# Substitutions in a nanobody designed against phosphoribosylaminoimidazole carboxylase

Our target is a bacterial phosphoribosylaminoimidazole carboxylase: MSEPGNLFTDLPTSLPEELVDVLAETESIRIERIVSTGQSSPADFWYDQDEHEFVVVLKGEAKLLFDDCEKPIHMKPGDFVNIQAHRKHRVESTSPNEPTVWLAVFYRDS

Our starting nanobody, numbered sequentially like the target, is: QVQLQESGGGLVQPGGSLRLSCAASGSTLSNATTGWYRQVPGKERELVATITSGGPKGFADSARGRFTISRGNAKNTVYLQMNNLKPEDTAVYYCWSWDYSWGPDKTWGQGTQVTVSS

Here is the predicted structure of the unmutated complex.
């Protein structure tokens, strides 16, 4: 029996890594809640993934940097980006003062 | 409770390949974030690669294009495939893993030596 969920429930304040909860998944799509507690990518560290990623910030804030851009994008609640597969990116910063809650939808061409 | 064991290190010539394994006992890696650090004596540790619980992967610039990371859930193991190895890749490689249900601290392996030399 499905109950409604809330993405802001039980938010931690200090974790060694981002918290990732898989909310739904099929062979072609994966939906995650991601919670950052101030984490950022280490210097010269980049994500390069096989899936497209639609990601929106729902709480907190973040700066996202793409390998092909000179400046980071500041993401505030409600801001989203659709990251094409293999577009290299990193998280420059996330809020040190509150949890940053992301909703991410990973999907594949097909 | 959760324990990690690295394997697959050794001596290899420049240009060669190695596959490191990080096998877990006491819990599953399928929902954990797992990564590899490397340590050269006298230098700071470098985060080389990660695979998050959902599957997304990250790499240091020094490893990008040469290393891949993957999850073998049937064997409860995370692999680091290292290709086109260079002398600069010589280090002790440590795996680490973390899941929220394990508590607040990362779990670390004991390390496996990789040596790239002619």
């Amino acid at each position: 029996m499905s109950e409604p969920g809330n993405l802001f429930t039980d938010l931690p304040t200090s974790l060694p890594e981002e918290l990732v909860d898989v909310l739904a998944e099929t062979e072609s799509i994966r939906i995650e809640r991601i919670v950052s507690t101030g984490q950022s990518s280490p210097a010269d560290f980049w994500y390069d993934q096989d899936e497209h990623e639609f990601v929106v910030v729902l709480k907190g804030e973040a700066k996202l940097l793409f390998d092909d851009c000179e400046k980071p994008i500041h993401m505030k609640p409600g801001d989203f980006v659709n990251i094409q597969a293999h577009r290299k990116h990193r998280v420059e910063s996330t809020s040190p003062n509150e949890p940053t809650v992301w909703l991410a939808v990973f999907y594949r061409d097909s | 409770q959760v324990q990690l064991q690295e394997s697959g290190g050794g001596l290899v010539q420049p240009g060669g390949s190695l596959r490191l394994s990080c096998a877990a006992s006491g819990s599953t890696l399928s929902n954990a974030t797992t990564g590899w650090y490397r340590q050269v004596p006298g230098k700071e540790r470098e985060l080389v690669a990660t695979i998050t619980s959902g599957g997304p992967k990250g790499f240091a610039d020094s490893a990008r294009g040469r290393f891949t990371i993957s999850r073998g859930n049937a064997k409860n193991t995370v692999y680091l495939q290292m290709n086109n190895l260079k002398p600069e890749d010589t280090a002790v490689y440590y795996c680490w893993s973390w899941d929220y249900s394990w508590g607040p601290d990362k779990t670390w392996g004991q390390g496996t030596q990789v040596t790239v030399s002619s």

Every structure and every effect on binding here is a computational prediction, not a measurement.

## K106Y

Carrying K106Y, the modelled complex appears far less stable than with the parent sequence, our best design so far. In the nanobody's CDR3, K106 rests against target P16 and E17 and forms a salt bridge with E17. Tyrosine has no positive charge to offer, which may be why this mutant cannot be placed reliably on the target. We keep the starting design as parent.

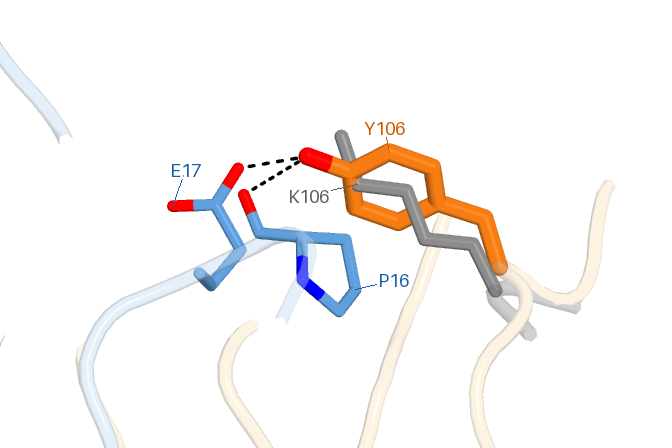
K106Y beside target P16 and E17, with the old side chain in gray, the new one in orange and target residues in blue. Each close-up shows one of several predicted models, with close polar atoms joined by dashes; the description keeps to bonds found in a majority of the models.

## Y100G

When we introduce Y100G, the predicted complex is weaker. Y100, also in CDR3, lies against target L15 and L19, whereas glycine only grazes L19. The binder's W98 picks up a contact with L19, but that apparently cannot replace a ring covering both leucines.

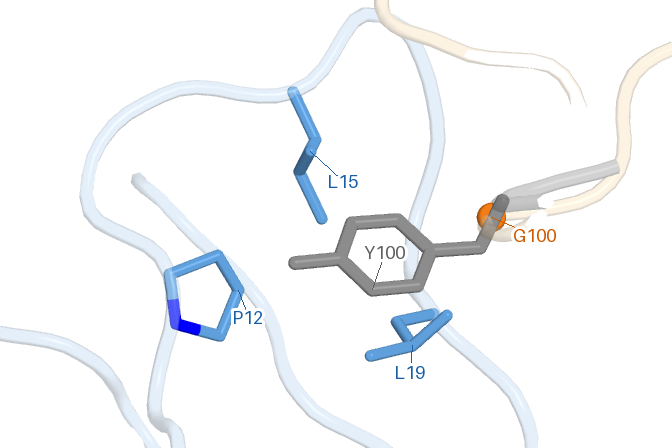
Y100G with target P12, L15 and L19.

## G58L and F59L

Together, G58L and F59L badly hurt predicted binding. We are now in CDR2, where G58 skims target F45, W46 and Y47, and F59 makes a backbone-to-backbone hydrogen bond with W46. The mutant has no convincing docked arrangement. Added bulk at 58 might hold the backbones apart, though we cannot separate the two substitutions here.

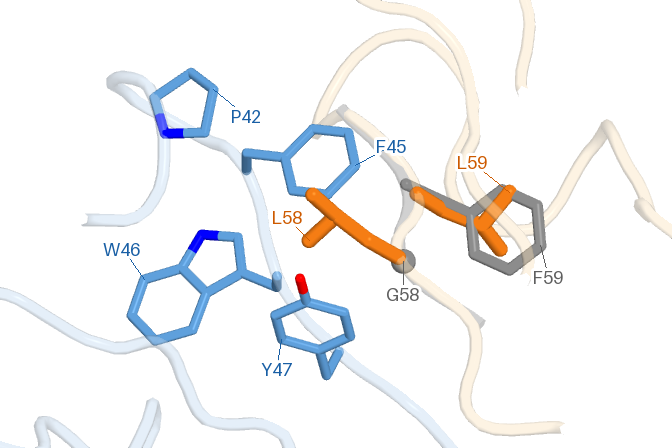
G58L and F59L laid onto the parent's pose, with target P42, F45, W46 and Y47.

## G54Y and Y100I

The mutant with G54Y and Y100I falls far short of the parent sequence in predicted binding. In the parent, G54 of CDR2 hydrogen-bonds through its backbone to target R30, while Y100 covers target L15 and L19. With both loops altered, the nanobody's position is too uncertain for us to read new contacts.

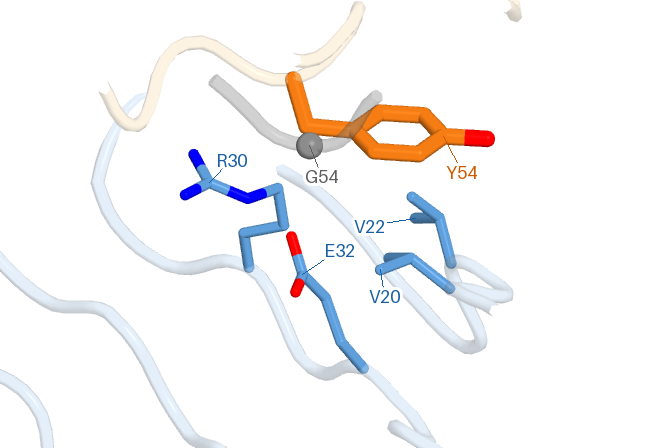
The G54Y substitution with target V20, V22, R30 and E32.

## G54T and F59P

With G54T and F59P, the computed complex looks much less stable than the parent's, and its geometry is uncertain. Remember that both positions bond through their backbones, to target R30 and W46 respectively. Proline lacks an amide hydrogen and constrains the chain, so it is a plausible culprit, but threonine may contribute too.

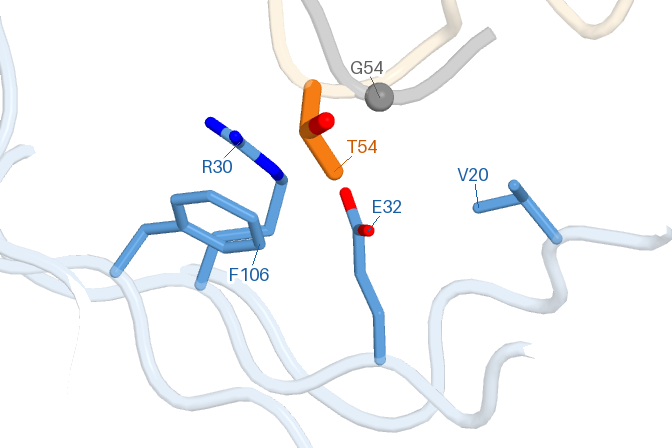
G54T superimposed on the parent's pose, with target V20, R30, E32 and F106.

## W98M

Introduce W98M, and the predicted complex is far weaker. This CDR3 tryptophan lies across target L15, P16 and E17, and with methionine no dependable binding mode emerges. A thin, flexible side chain probably cannot support that loop as a flat ring does.

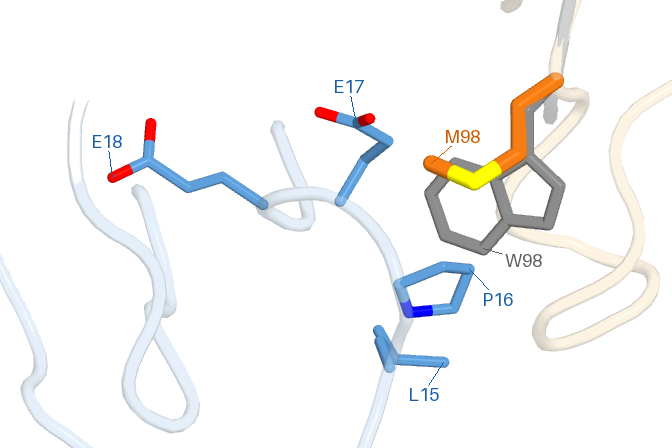
W98M with target L15, P16, E17 and E18.

## P104V

The P104V substitution is roughly neutral for predicted binding. Proline and valine both just brush target P16, so this CDR3 position seems peripheral. With nothing gained, our parent sequence is still the starting design.

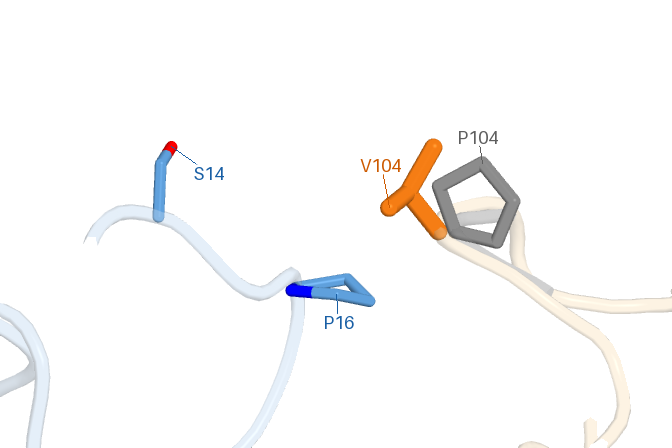
P104V with target S14 and P16.

## G54Y

On its own, G54Y underperforms the parent sequence in modelled binding. Tyrosine keeps the backbone hydrogen bond to target R30 and adds packing against it. Elsewhere, though, binder D61 loses its hydrogen bond to target W46. Making room for the ring may disturb the rest of the interface.

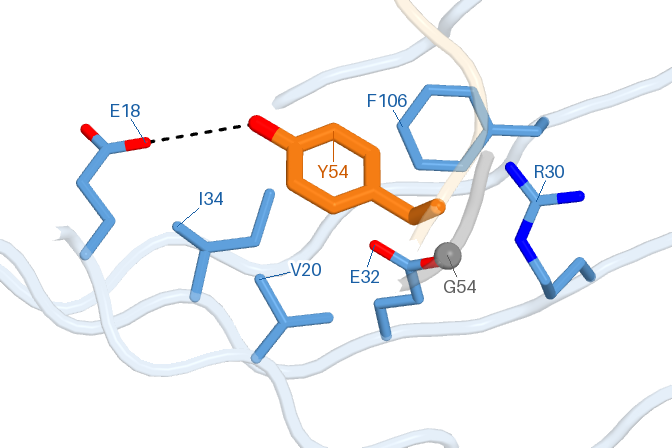
G54Y with target E18, V20, R30, E32, I34 and F106.

## T50G and F59M

Carrying T50G and F59M, the complex is predicted to be far less stable. T50 in CDR2 normally sits against target F45, near the backbone bond between binder F59 and target W46. Glycine removes that side chain and may loosen the strand. But without a reliable placement, we cannot divide the blame.

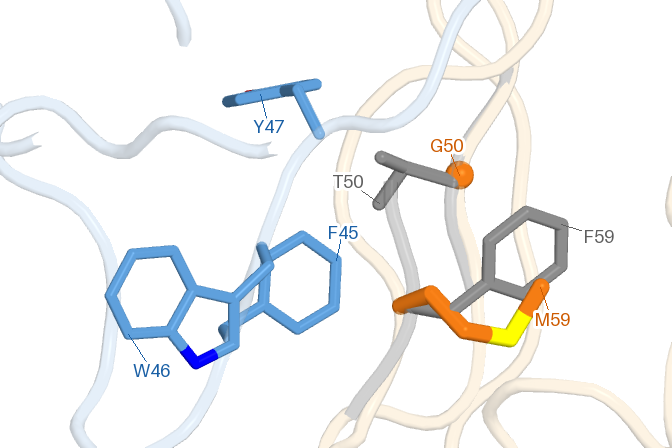
T50G and F59M laid onto the parent's pose, with target F45, W46 and Y47.

## G54E and G58L

When G54E and G58L go in together, the computed complex is much weaker and has no trustworthy geometry. Both glycines gain side chains, one beside target R30 and the other over target F45 to Y47. Crowding at either site could explain the loss.

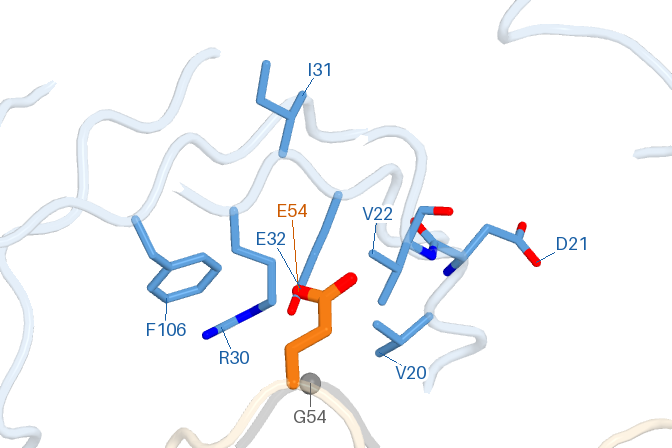
G54E superimposed on the parent's pose, with target V20, D21, V22, R30, I31, E32 and F106.

## G54E

G54E alone hurts predicted binding. You might expect a salt bridge with target R30, but glutamate only packs against it and keeps the backbone bond. It also approaches target E25, which likely repels it. Since uncharged tyrosine loses ground too, glycine's small size or backbone freedom may matter here.

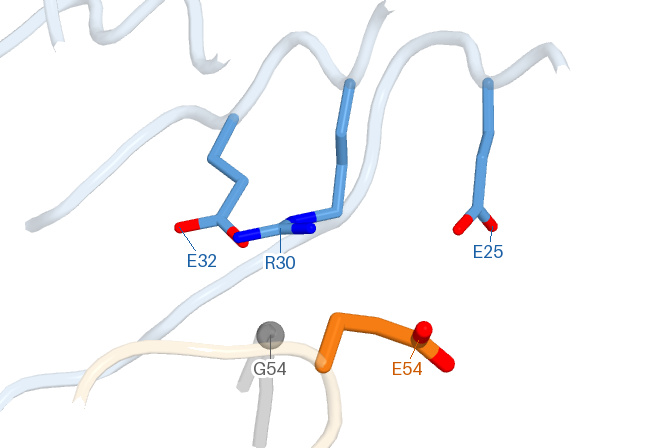
G54E with target E25, R30 and E32.

## K106P

The K106P mutant trails the parent sequence by a wide margin in expected binding, and we get no clear docking. Like tyrosine, proline cannot reproduce the salt bridge to target E17, which suggests that the charge matters. It may also distort CDR3.

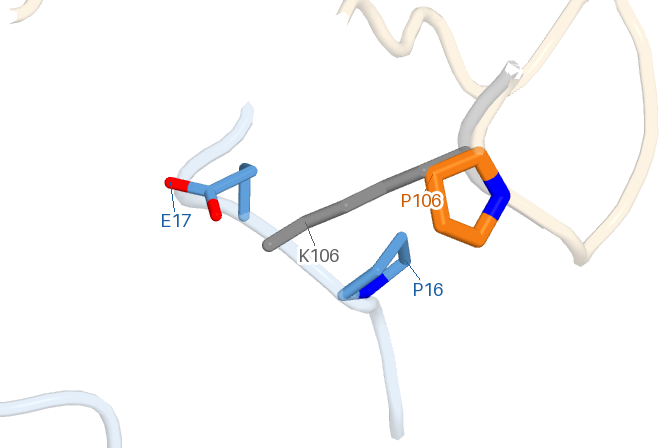
K106P laid onto the parent's pose, with target P16 and E17.

## G58M

With G58M, the modelled complex appears far less stable, and the nanobody finds no well-defined position. Here we see position 58 in isolation. Glycine makes only light contact with target F45, W46 and Y47, so its value may lie in letting the neighbouring backbone come close.

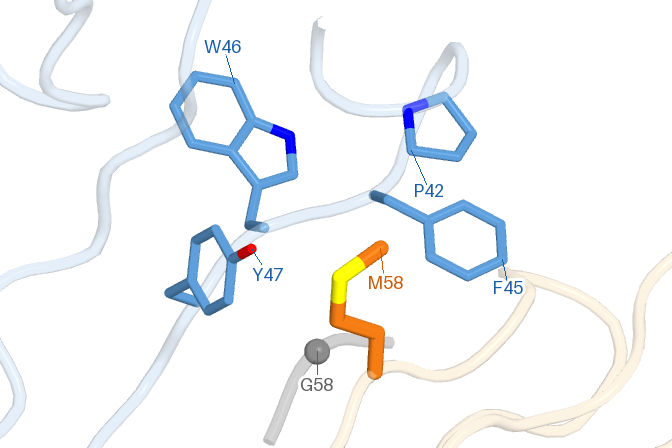
G58M with target P42, F45, W46 and Y47.

## F59M and W96Y

When we introduce F59M and W96Y, the predicted complex is weaker. M59 keeps the backbone bond to target W46, and Y96 in CDR3 rests on target E17 as tryptophan does. Binder K57 gains contact with target Y47, while binder P56 loses contact with target F106. These small shifts do not clearly explain the result, and the parent stays unchanged.

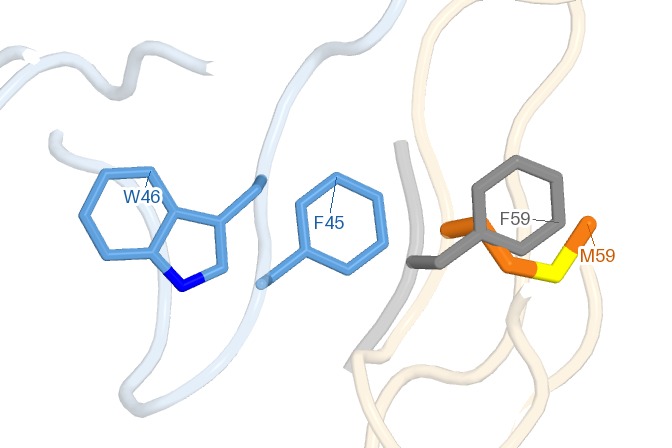
F59M with target F45 and W46.

## T52H and G55Y

The combination of T52H and G55Y greatly helps predicted binding. In the parent's CDR2, T52 has no consistent partner and G55 hardly reaches target R30. Now H52 meets target V20, while Y55 lies against R30 and hydrogen-bonds to target E25. Binder D61 also settles against target W46 and eases away from the like charge of target D44.

There are costs: binder G54 loses its bond to R30, binder P56 leaves target F106, and binder K57 approaches R30's positive charge. The new contacts seem to outweigh these, though we cannot credit either substitution alone. We carry both into the new parent sequence.

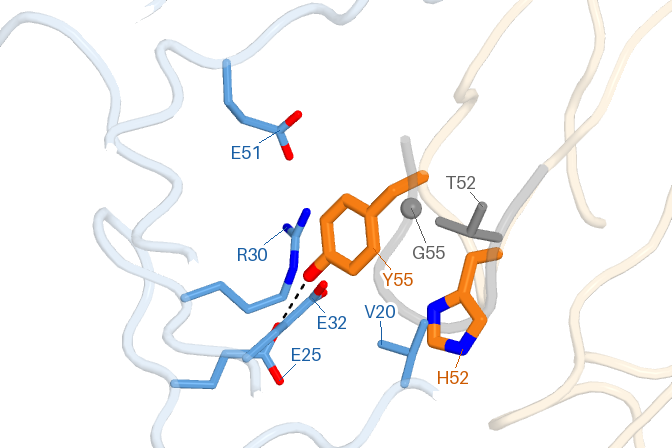
T52H and G55Y with target V20, E25, R30, E32 and E51.

## W98F

The W98F mutant outperforms this new parent in computed binding. Phenylalanine keeps tryptophan's contacts with target L15, P16 and E17, and binder K57 gains a hydrogen bond to target Q49. Set beside methionine, tried in the earlier parent, this suggests that the loop suits an aromatic ring, and that a compact one fits better. We keep F98.

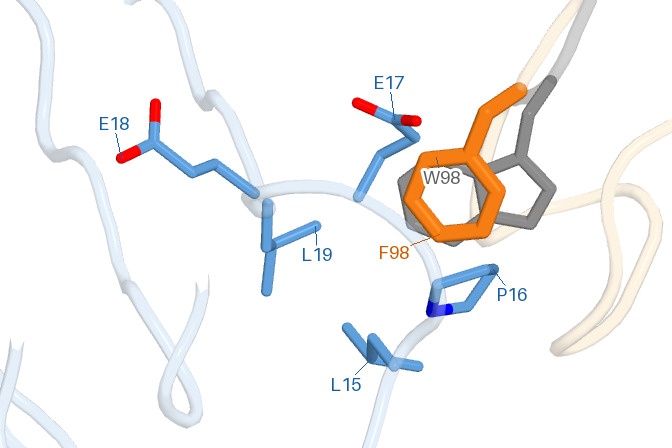
W98F with target L15, P16, E17, E18 and L19.

## G58S

Carrying G58S, the predicted complex looks far less stable than the current parent's. G58 skims target F45 through D48, and even serine leaves us without a credible placement. Small and polar fares as poorly as large and hydrophobic, so we infer a need for glycine's clearance or backbone geometry. Glycine stays.

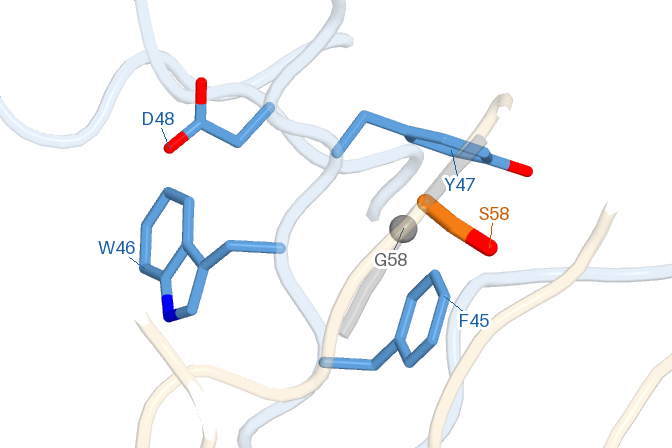
G58S with target F45, W46, Y47 and D48.

## H52F

When H52F is introduced, the modelled complex is tighter. Histidine rests on target V20 alone, while phenylalanine also reaches target V22 and E32. A more hydrophobic ring plausibly makes a better cover for the two valines, and we carry it forward.

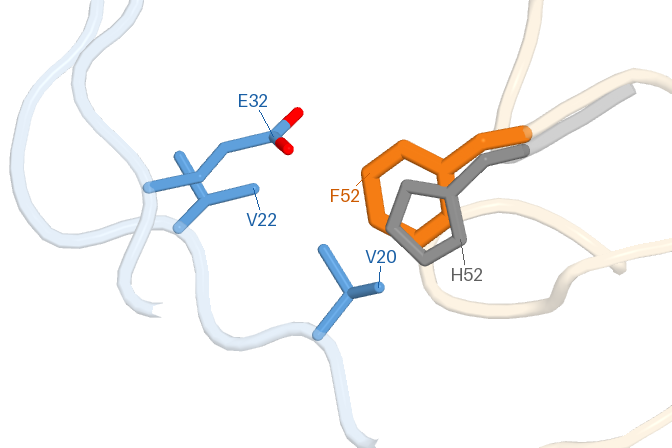
H52F with target V20, V22 and E32.

## The resulting design

Our best design combines T52F, G55Y and W98F, and is predicted to bind far better than the start, with a confidently modelled interface.

Its sequence is: QVQLQESGGGLVQPGGSLRLSCAASGSTLSNATTGWYRQVPGKERELVATIFSGYPKGFADSARGRFTISRGNAKNTVYLQMNNLKPEDTAVYYCWSFDYSWGPDKTWGQGTQVTVSS

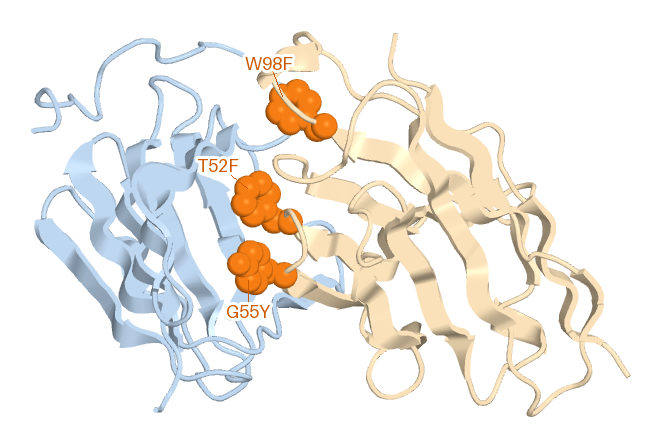
The whole final complex, with the target in pale blue, the binder in pale orange and the side chains changed by T52F, G55Y and W98F as orange spheres.

## What this target wants from a binder

First, the predictions favor close backbone pairing, with binder K57, F59 and D61 bonded to target D48, W46 and D44 respectively. Within that stretch they favor glycine at 58, and alongside it binder L47 and T50 cover target F45.

Second, they favor aromatic side chains in CDR2: a hydrophobic ring at 52 for target V20 and V22, accompanied by tyrosine at 55 for target E25 and R30.

Third, they favor CDR3 rings at 96, 98 and 100 along target L15 to L19, with phenylalanine the best of those tried at 98, and a positive lysine at 106 for target E17.

And what should we avoid? The predictions argue against any side chain at binder position 58, bulk or negative charge at 54, stripping the rings from 98 or 100, and giving up the charge at 106.